Engineer: The target is an SRPBCC family protein, possibly just one domain of it, and the site is a patch of helices with neighboring loops and strands. The design is a 79-residue minibinder with three helices.

Target sequence: MSEHEYKHTYTIDISAPVHAVFEHCRDPRNMFAGHPKIHVDDATVTPEGVGTVAHVWNQTMPVTEYVTHEFVTFVPDQQIVINSHLKLLNRDLKQHVGWTWNFVPEGEGTRLNVHFENTDITWIEEVMMNTVAEKGWAHTVNGWLEHIKTEVEKESAAAQ

Starting binder: MSEEEEKEEKKRKVFKKLMKVLYRVMDEIIAMDHEDVHKGSKDPELLKALEEAKKAFKEAGDTFKAAELAEMIAIVKSQ

Backbone model:
Amino acid sequence: MSEHEYKHTYTIDISAPVHAVFEHCRDPRNMFAGHPKIHVDDATVTPEGVGTVAHVWNQTMPVTEYVTHEFVTFVPDQQIVINSHLKLLNRDLKQHVGWTWNFVPEGEGTRLNVHFENTDITWIEEVMMNTVAEKGWAHTVNGWLEHIKTEVEKESAAAQ
Amino acid sequence: MSEEEEKEEKKRKVFKKLMKVLYRVMDEIIAMDHEDVHKGSKDPELLKALEEAKKAFKEAGDTFKAAELAEMIAIVKSQ
Repeated sequence: MSEHEYKHTYTIDISAPVHAVFEHCRDPRNMFAGHPKIHVDDATVTPEGVGTVAHVWNQTMPVTEYVTHEFVTFVPDQQIVINSHLKLLNRDLKQHVGWTWNFVPEGEGTRLNVHFENTDITWIEEVMMNTVAEKGWAHTVNGWLEHIKTEVEKESAAAQ
Repeated sequence: MSEEEEKEEKKRKVFKKLMKVLYRVMDEIIAMDHEDVHKGSKDPELLKALEEAKKAFKEAGDTFKAAELAEMIAIVKSQ
């Protein structure tokens, strides 16, 4: 097994009630809308949350992957855990990908923590992920989370 | 400089060249329209740099890392 991995947590403060942020993000089309490397092909949103599935094109430099994201934990207004399955024809499916979204009340707003884990990756993938994150990944992810913040705050303001 | 030190130095130099190409490829992919995202990189130097790195790592005796570079080469060729 590979001992190589990449893990990172991103945080943003959103001026909207936690329920509003959570209900926006539970739809994968909203969750991923601002991410430039993720293109949602289709999605099925379940009433229970668990079993919500999105099929996406995901770009991991230097390649593009087709990924199935499945909500495996769904705690209303608190947490969404996503298990991701990568499908490549000519590559062993060794890596494990997971996302943990934590929605934490912060005063009248929400602190959103998005934690990403990619484990059992190759040594070159680890190098790329750690260096890419330094060059542009953090900027890309911050832009993604700012998009979510903008949309939810706009929705919340309109409902008041 | 011993033969082993020369192979390690060549490995480092070739890897540095590969990283420069990978950074450029990253910029290309980030700039792609969402409709084109599935196509991968069109940079003609990517495969060349990967092949050179694989050879240098193999010649230095780093066969495990060379094999993982070969895996990446196969993926790039399939795009």

How do they meet?

Analyst: Binder helices 1 and 3 lie against a largely hydrophobic helical surface that includes target W123, I124, V127 and M128. The loop after binder helix 1 reaches target P36, W57, Q59 and T64. All structures and binding changes here are computed predictions, not measurements.

Engineer: Each step is compared with the running best, initially the starting binder. What does M26W/V37H/E68I do?

Analyst: It is predicted to diminish binding, so it is dropped. M26 in helix 1 rests against target M61 and V132, loop residue V37 touches target Q59, and E68 in helix 3 hydrogen-bonds to the backbone of target W123. The variant has no reliable modelled placement. Added bulk or the missing hydrogen bond could be responsible, but the mutations are not separated.

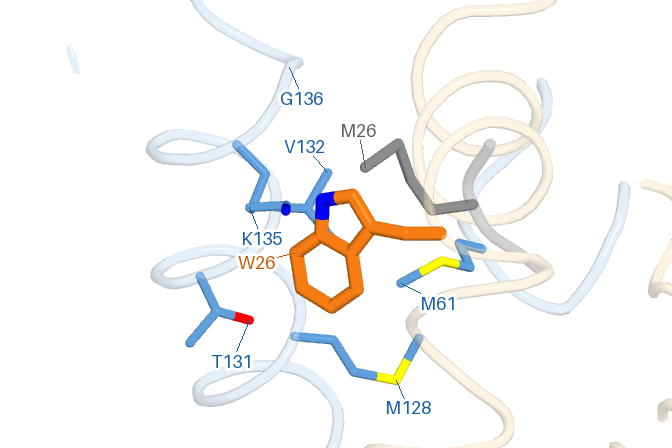
M26W laid onto the earlier pose, with the old side chain gray, the new one orange, and target residues including M61, V132 and K135 blue. Each close-up shows one of several predicted models, with close polar atoms joined by dashes; the discussion ignores those that don't recur across predictions.

Engineer: How about M19K/F57Y/F64K?

Analyst: That is predicted to boost binding greatly and becomes the running best. In helix 1, M19 leaned on target V127 and T131, whereas K19 hydrogen-bonds to target T131 and forms a salt bridge with target E134. Position 57 in helix 2 stays against target W123, and position 64 in helix 3 has no stable target contact either way. Elsewhere, binder Y23 gains a hydrogen bond to target E134, binder L22 reaches target T131, and binder F15 trades target I124 for V127. Lysine plausibly suits this polar edge, though no single mutation can take the credit.

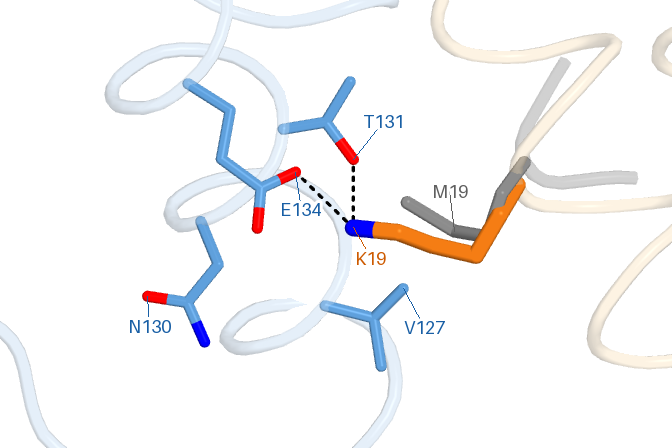
M19K with target V127, N130, T131 and E134.

Engineer: On that background, what comes of L18K/D27P/Q79R?

Analyst: It is computed to be strongly unfavorable. In helix 1, L18 only grazes target I124 and D27 pairs with target K135, while terminal Q79 hydrogen-bonds to the backbone of target T64. The new contacts are uncertain, but proline removes the negative charge and may disrupt the helix.

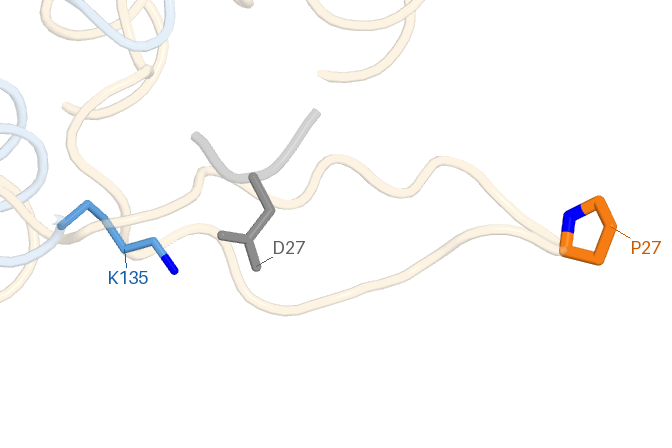
D27P overlaid on the earlier pose beside target K135.

Engineer: And K65R alone?

Analyst: It is predicted to diminish binding sharply. K65 in helix 3 lies along target W123, and the arginine variant cannot be placed with confidence. Since the charge is preserved, the shape of the side chain may be what matters beside that ring.

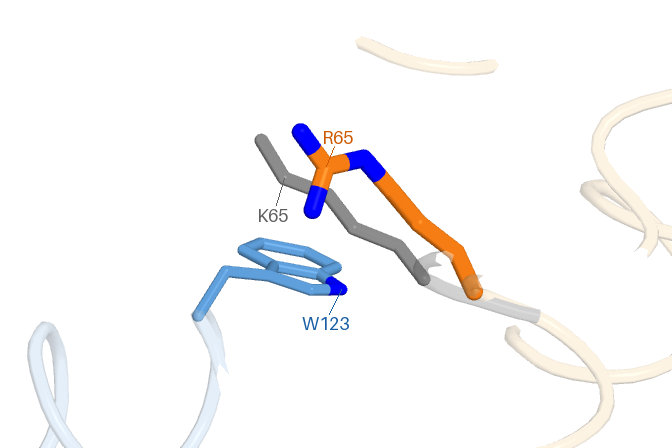
K65R next to target W123.

Engineer: What about K65F at the same position?

Analyst: This too is computed to be highly unfavorable, with no dependable bound arrangement. Neither another cation nor an aromatic ring replaces lysine against target W123, which suggests that a slender, flexible chain fits better than a broad, flat group.

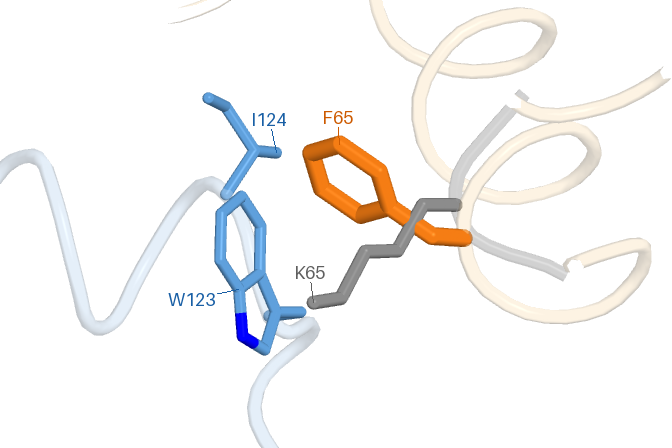
K65F with target W123 and I124.

Engineer: How does Y23H/I29R/I30V, all in helix 1, fare?

Analyst: Predicted binding is essentially unchanged, and the mutations are not kept. Like tyrosine, H23 touches target T131, E134 and K135, and it adds a hydrogen bond to that lysine. R29 gives up isoleucine's packing against target K37 and Q59 but hydrogen-bonds to target T64 and the backbone of target M61 and P62. Positions 29 and 30 retain their backbone bonds to target K37. Gains and losses may cancel.

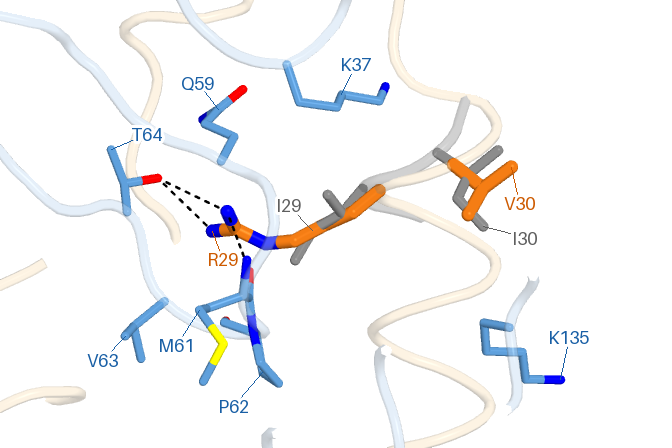
I29R/I30V among target K37, Q59, M61, P62 and T64.

Engineer: What happens with V37I/E68L/Q79N?

Analyst: The step is predicted to diminish binding substantially. In the running best, V37 nestles among target K37, H39, W57 and Q59, while binder E68 and Q79 bond to the target backbone at W123 and T64, respectively. The variant's pose is unresolved. Isoleucine might crowd its niche, leucine's side chain cannot hydrogen-bond, and asparagine might fall short.

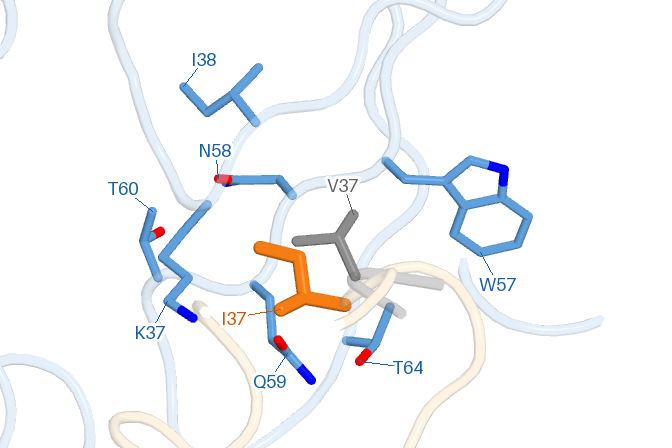
V37I on the earlier pose, near target K37, W57, Q59 and T64.

Engineer: And M26G/I30V/H34Y?

Analyst: It is computed to be very unfavorable and yields no trustworthy complex. M26 contacts target M61, P62, V132 and K135, while loop residue H34 touches target P36 and H39 and bonds to the backbone of target I38. I30V was tolerated in other company, so suspicion falls on glycine loosening the helix or tyrosine fitting the loop poorly.

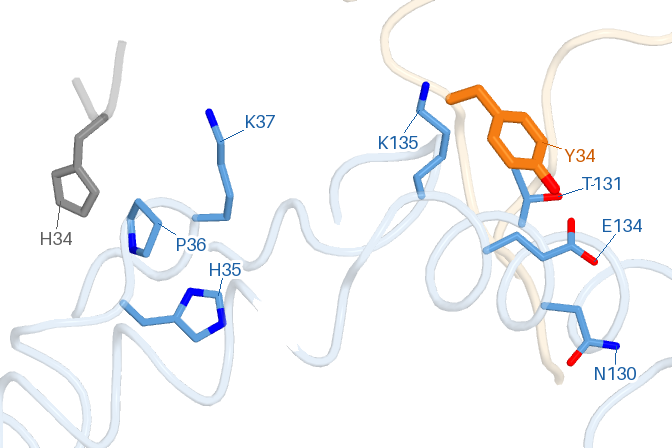
H34Y superimposed on the earlier pose, with target H35, P36 and K37.

Engineer: What is the result for F15W/V25E/K65F?

Analyst: Binding is predicted to diminish greatly, and the new contacts cannot be read. In helix 1, F15 covers target W123 and V127, and V25 meets target P62, an unlikely partner for a charge. K65F was already damaging alone, so this says little about the other two mutations.

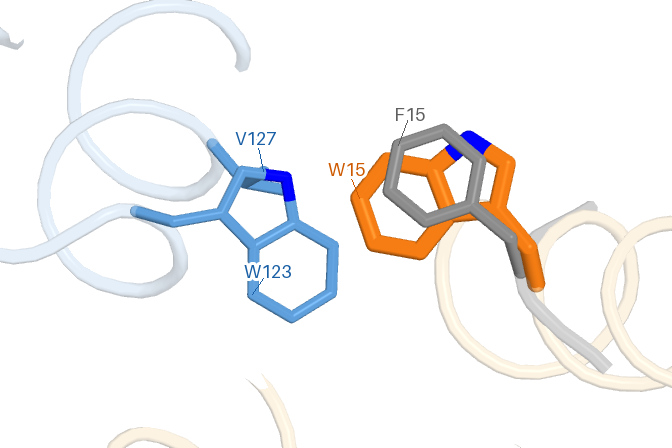
F15W set on the earlier pose by target W123 and V127.

Engineer: Where does K19N/L22Y/H38W land?

Analyst: It is computed to be strongly unfavorable. K19 has its salt bridge to target E134, L22 in helix 1 sits among target P62, M128 and T131, and loop residue H38 leans on target W57. Without a credible pose for the variant, lost charge pairing and crowding by larger rings are only possible explanations.

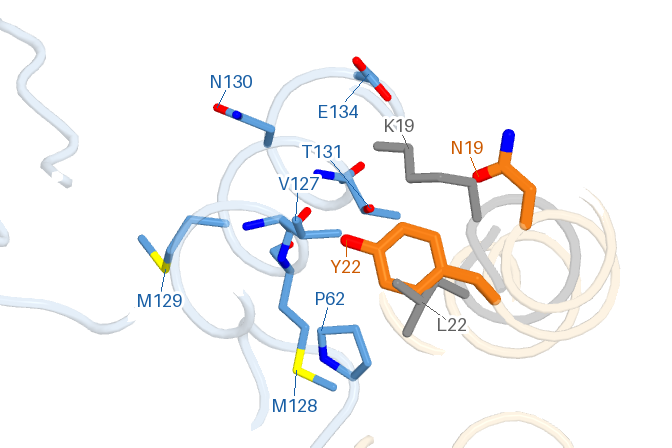
K19N/L22Y on the earlier pose, with target P62, M128, T131 and E134.

Engineer: What about L18A/H38Y/M72Y?

Analyst: This combination is predicted to diminish binding markedly, leaving the binder's position uncertain. L18 has little target contact to lose, but H38 meets target W57, and M72 in helix 3 presses against target I124 and M128. A rigid tyrosine may fit poorly at either spot, and alanine could weaken the binder's own packing.

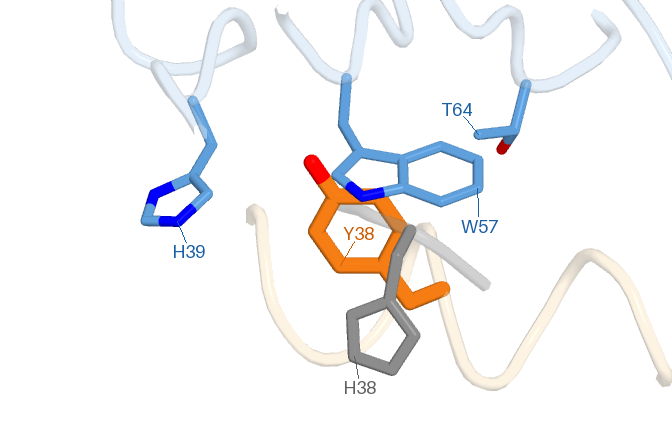
H38Y overlaid on the earlier pose near target H39, W57 and T64.

Engineer: What does D33E do by itself?

Analyst: It is computed to be highly unfavorable, with no reliable placement. D33 lies in the binder loop and has no persistent target partner, so the contacts do not explain this result.

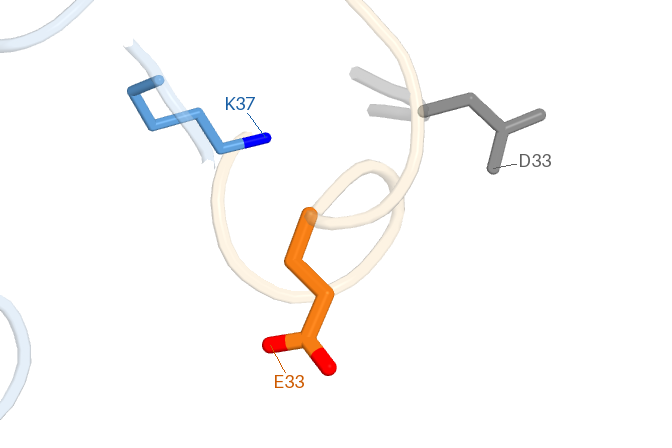
D33E laid onto the earlier pose beside target K37.

Engineer: And M72D?

Analyst: That mutation is predicted to diminish binding severely. Methionine offers a flexible, nonpolar chain to target I124 and M128. The variant has no clear pose, but a short, charged aspartate would probably lose that packing and be costly to bury away from water.

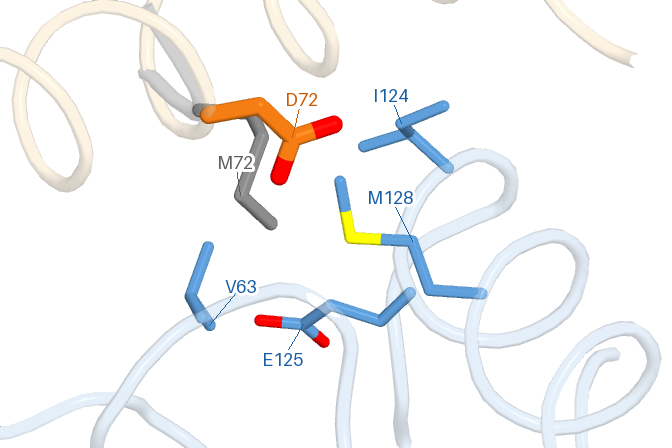
M72D on the earlier pose, with target V63, I124, E125 and M128.

Engineer: How does it go in combination, as K39R/L69F/M72D?

Analyst: Again the step is computed to be very unfavorable, and no convincing complex emerges. Loop residue K39 bonds through its backbone to target Q59 and T64, and L69 in helix 3 touches target W123 and I124. M72D could account for the loss alone, and its companions do not rescue it.

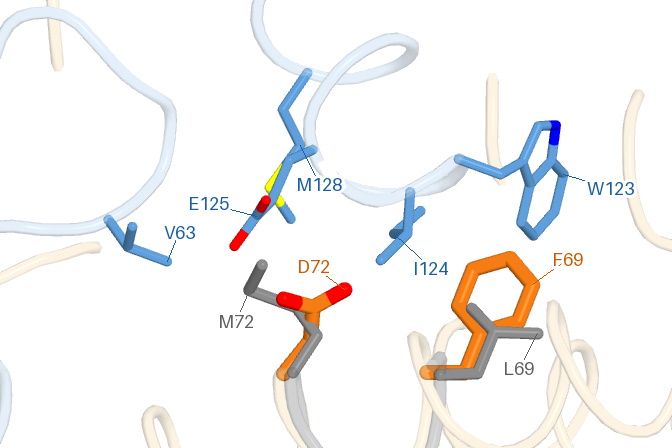
L69F/M72D superimposed on the earlier pose by target W123, I124 and M128.

Engineer: What follows from D27Q?

Analyst: Binding is predicted to diminish steeply, with the variant's contacts undetermined. Glutamine is comfortable in a helix but cannot reproduce the salt bridge from D27 to target K135. The charge therefore seems important, which also fits the step containing D27P.

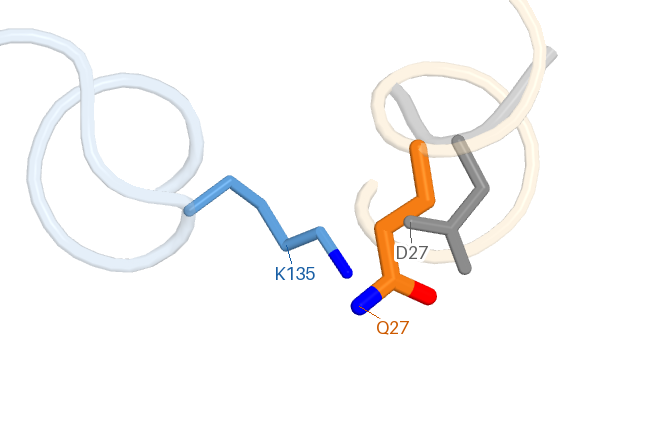
D27Q set on the earlier pose next to target K135.

Engineer: What about L22H?

Analyst: It is computed to be strongly unfavorable. Leucine fills a mostly nonpolar space among target P62, M128 and T131. The variant cannot be positioned reliably, and a flat, polar ring probably suits that space poorly, as may also be true of the earlier tyrosine.

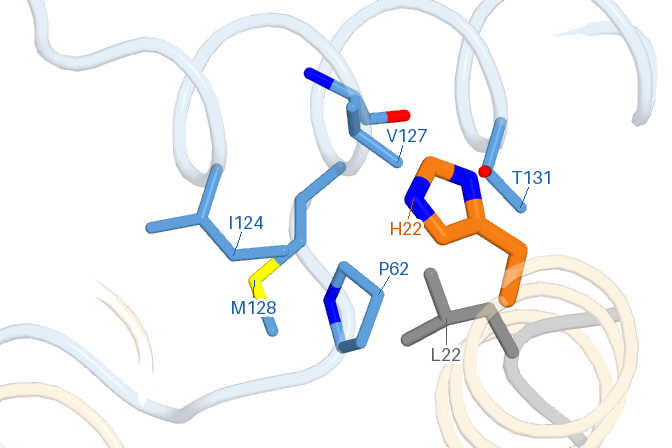
L22H on the earlier pose, amid target P62, M128 and T131.

Engineer: And M26A?

Analyst: This is predicted to boost binding greatly, and it becomes the running best. Alanine keeps methionine's contacts with target V132 and K135 while giving up target M61 and P62. Binder I30 now reaches target G136 and H139, and binder L22 exchanges target P62 for V132. The gain comes even though target E134 loses its salt bridge with binder K19 and its hydrogen bond with binder Y23. A small, helix-friendly residue may let helix 1 settle better. That would fit the poor showing of bulky tryptophan and flexible glycine, although both came with other mutations.

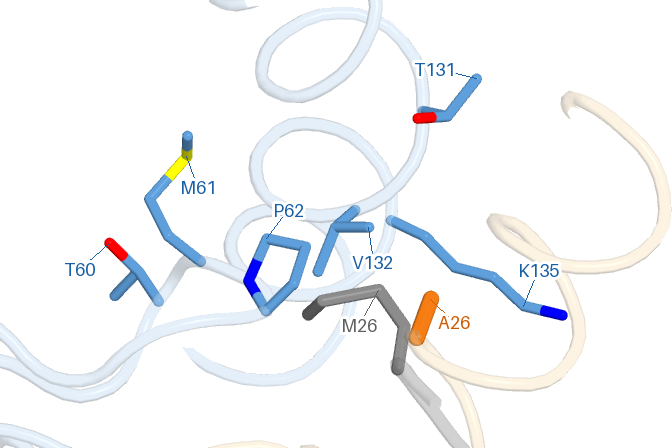
M26A with target M61, P62, V132 and K135.

Engineer: With that in place, what does E68I do?

Analyst: It is computed to be highly unfavorable, so glutamate stays. E68 touches target T122 and hydrogen-bonds to the backbone of target W123, possibly capping the start of that helix. The variant's pose is uncertain, but isoleucine's side chain cannot make that bond. Both earlier combinations with a hydrophobic residue here also fared worse.

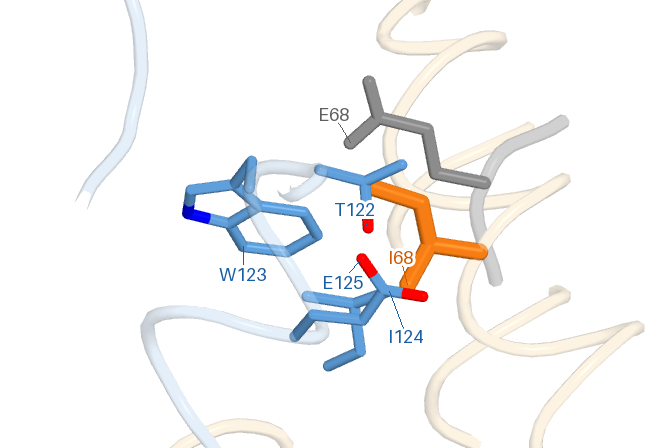
E68I overlaid on the earlier pose near target T122, W123, I124 and E125.

Engineer: Which design ranks best overall?

Analyst: The one carrying M19K/M26A/F57Y/F64K. It is computed to be far more favorable than the start, with a confidently modelled interface.

Its sequence: MSEEEEKEEKKRKVFKKLKKVLYRVADEIIAMDHEDVHKGSKDPELLKALEEAKKAYKEAGDTKKAAELAEMIAIVKSQ

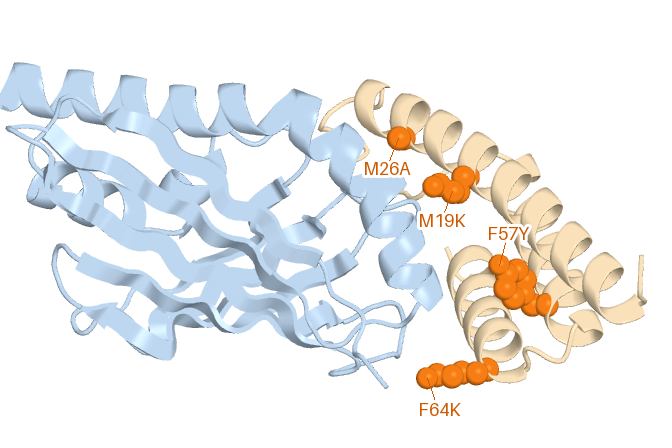
The whole final complex, with the target pale blue, the binder pale orange, and side chains that differ from the start as orange spheres.

Engineer: So what does this target want from a binder?

Analyst: The predictions favor a nonpolar face over the target's helical patch from W123 to V132, supplied by binder F15, L22, L50, Y57, L69 and M72. They prefer alanine to methionine at binder position 26, and lysine to arginine or phenylalanine at 65, beside target W123. Around that face they favor two acidic side chains, binder D27 for target K135 and binder E68 for the backbone of target W123. M19K/F57Y/F64K is supported only as a set, and the salt bridge from K19 does not persist in the best design.

The binder loop holds the neighboring surface with backbone hydrogen bonds to target K37, Q59, P62 and T64, while binder H34 and V37 touch target H39 and binder H38 touches target W57. Every step that altered this loop fared worse, though only D33E came alone.

The predictions argue against polar or charged replacements at binder positions 22 and 72, against removing the acid at 27 or 68, and, less directly, against proline or glycine in helix 1. Even conservative swaps at 33 and 65 are disfavored. The clearest room for variation is at binder positions 23, 29 and 30, where a joint change leaves predicted binding about the same.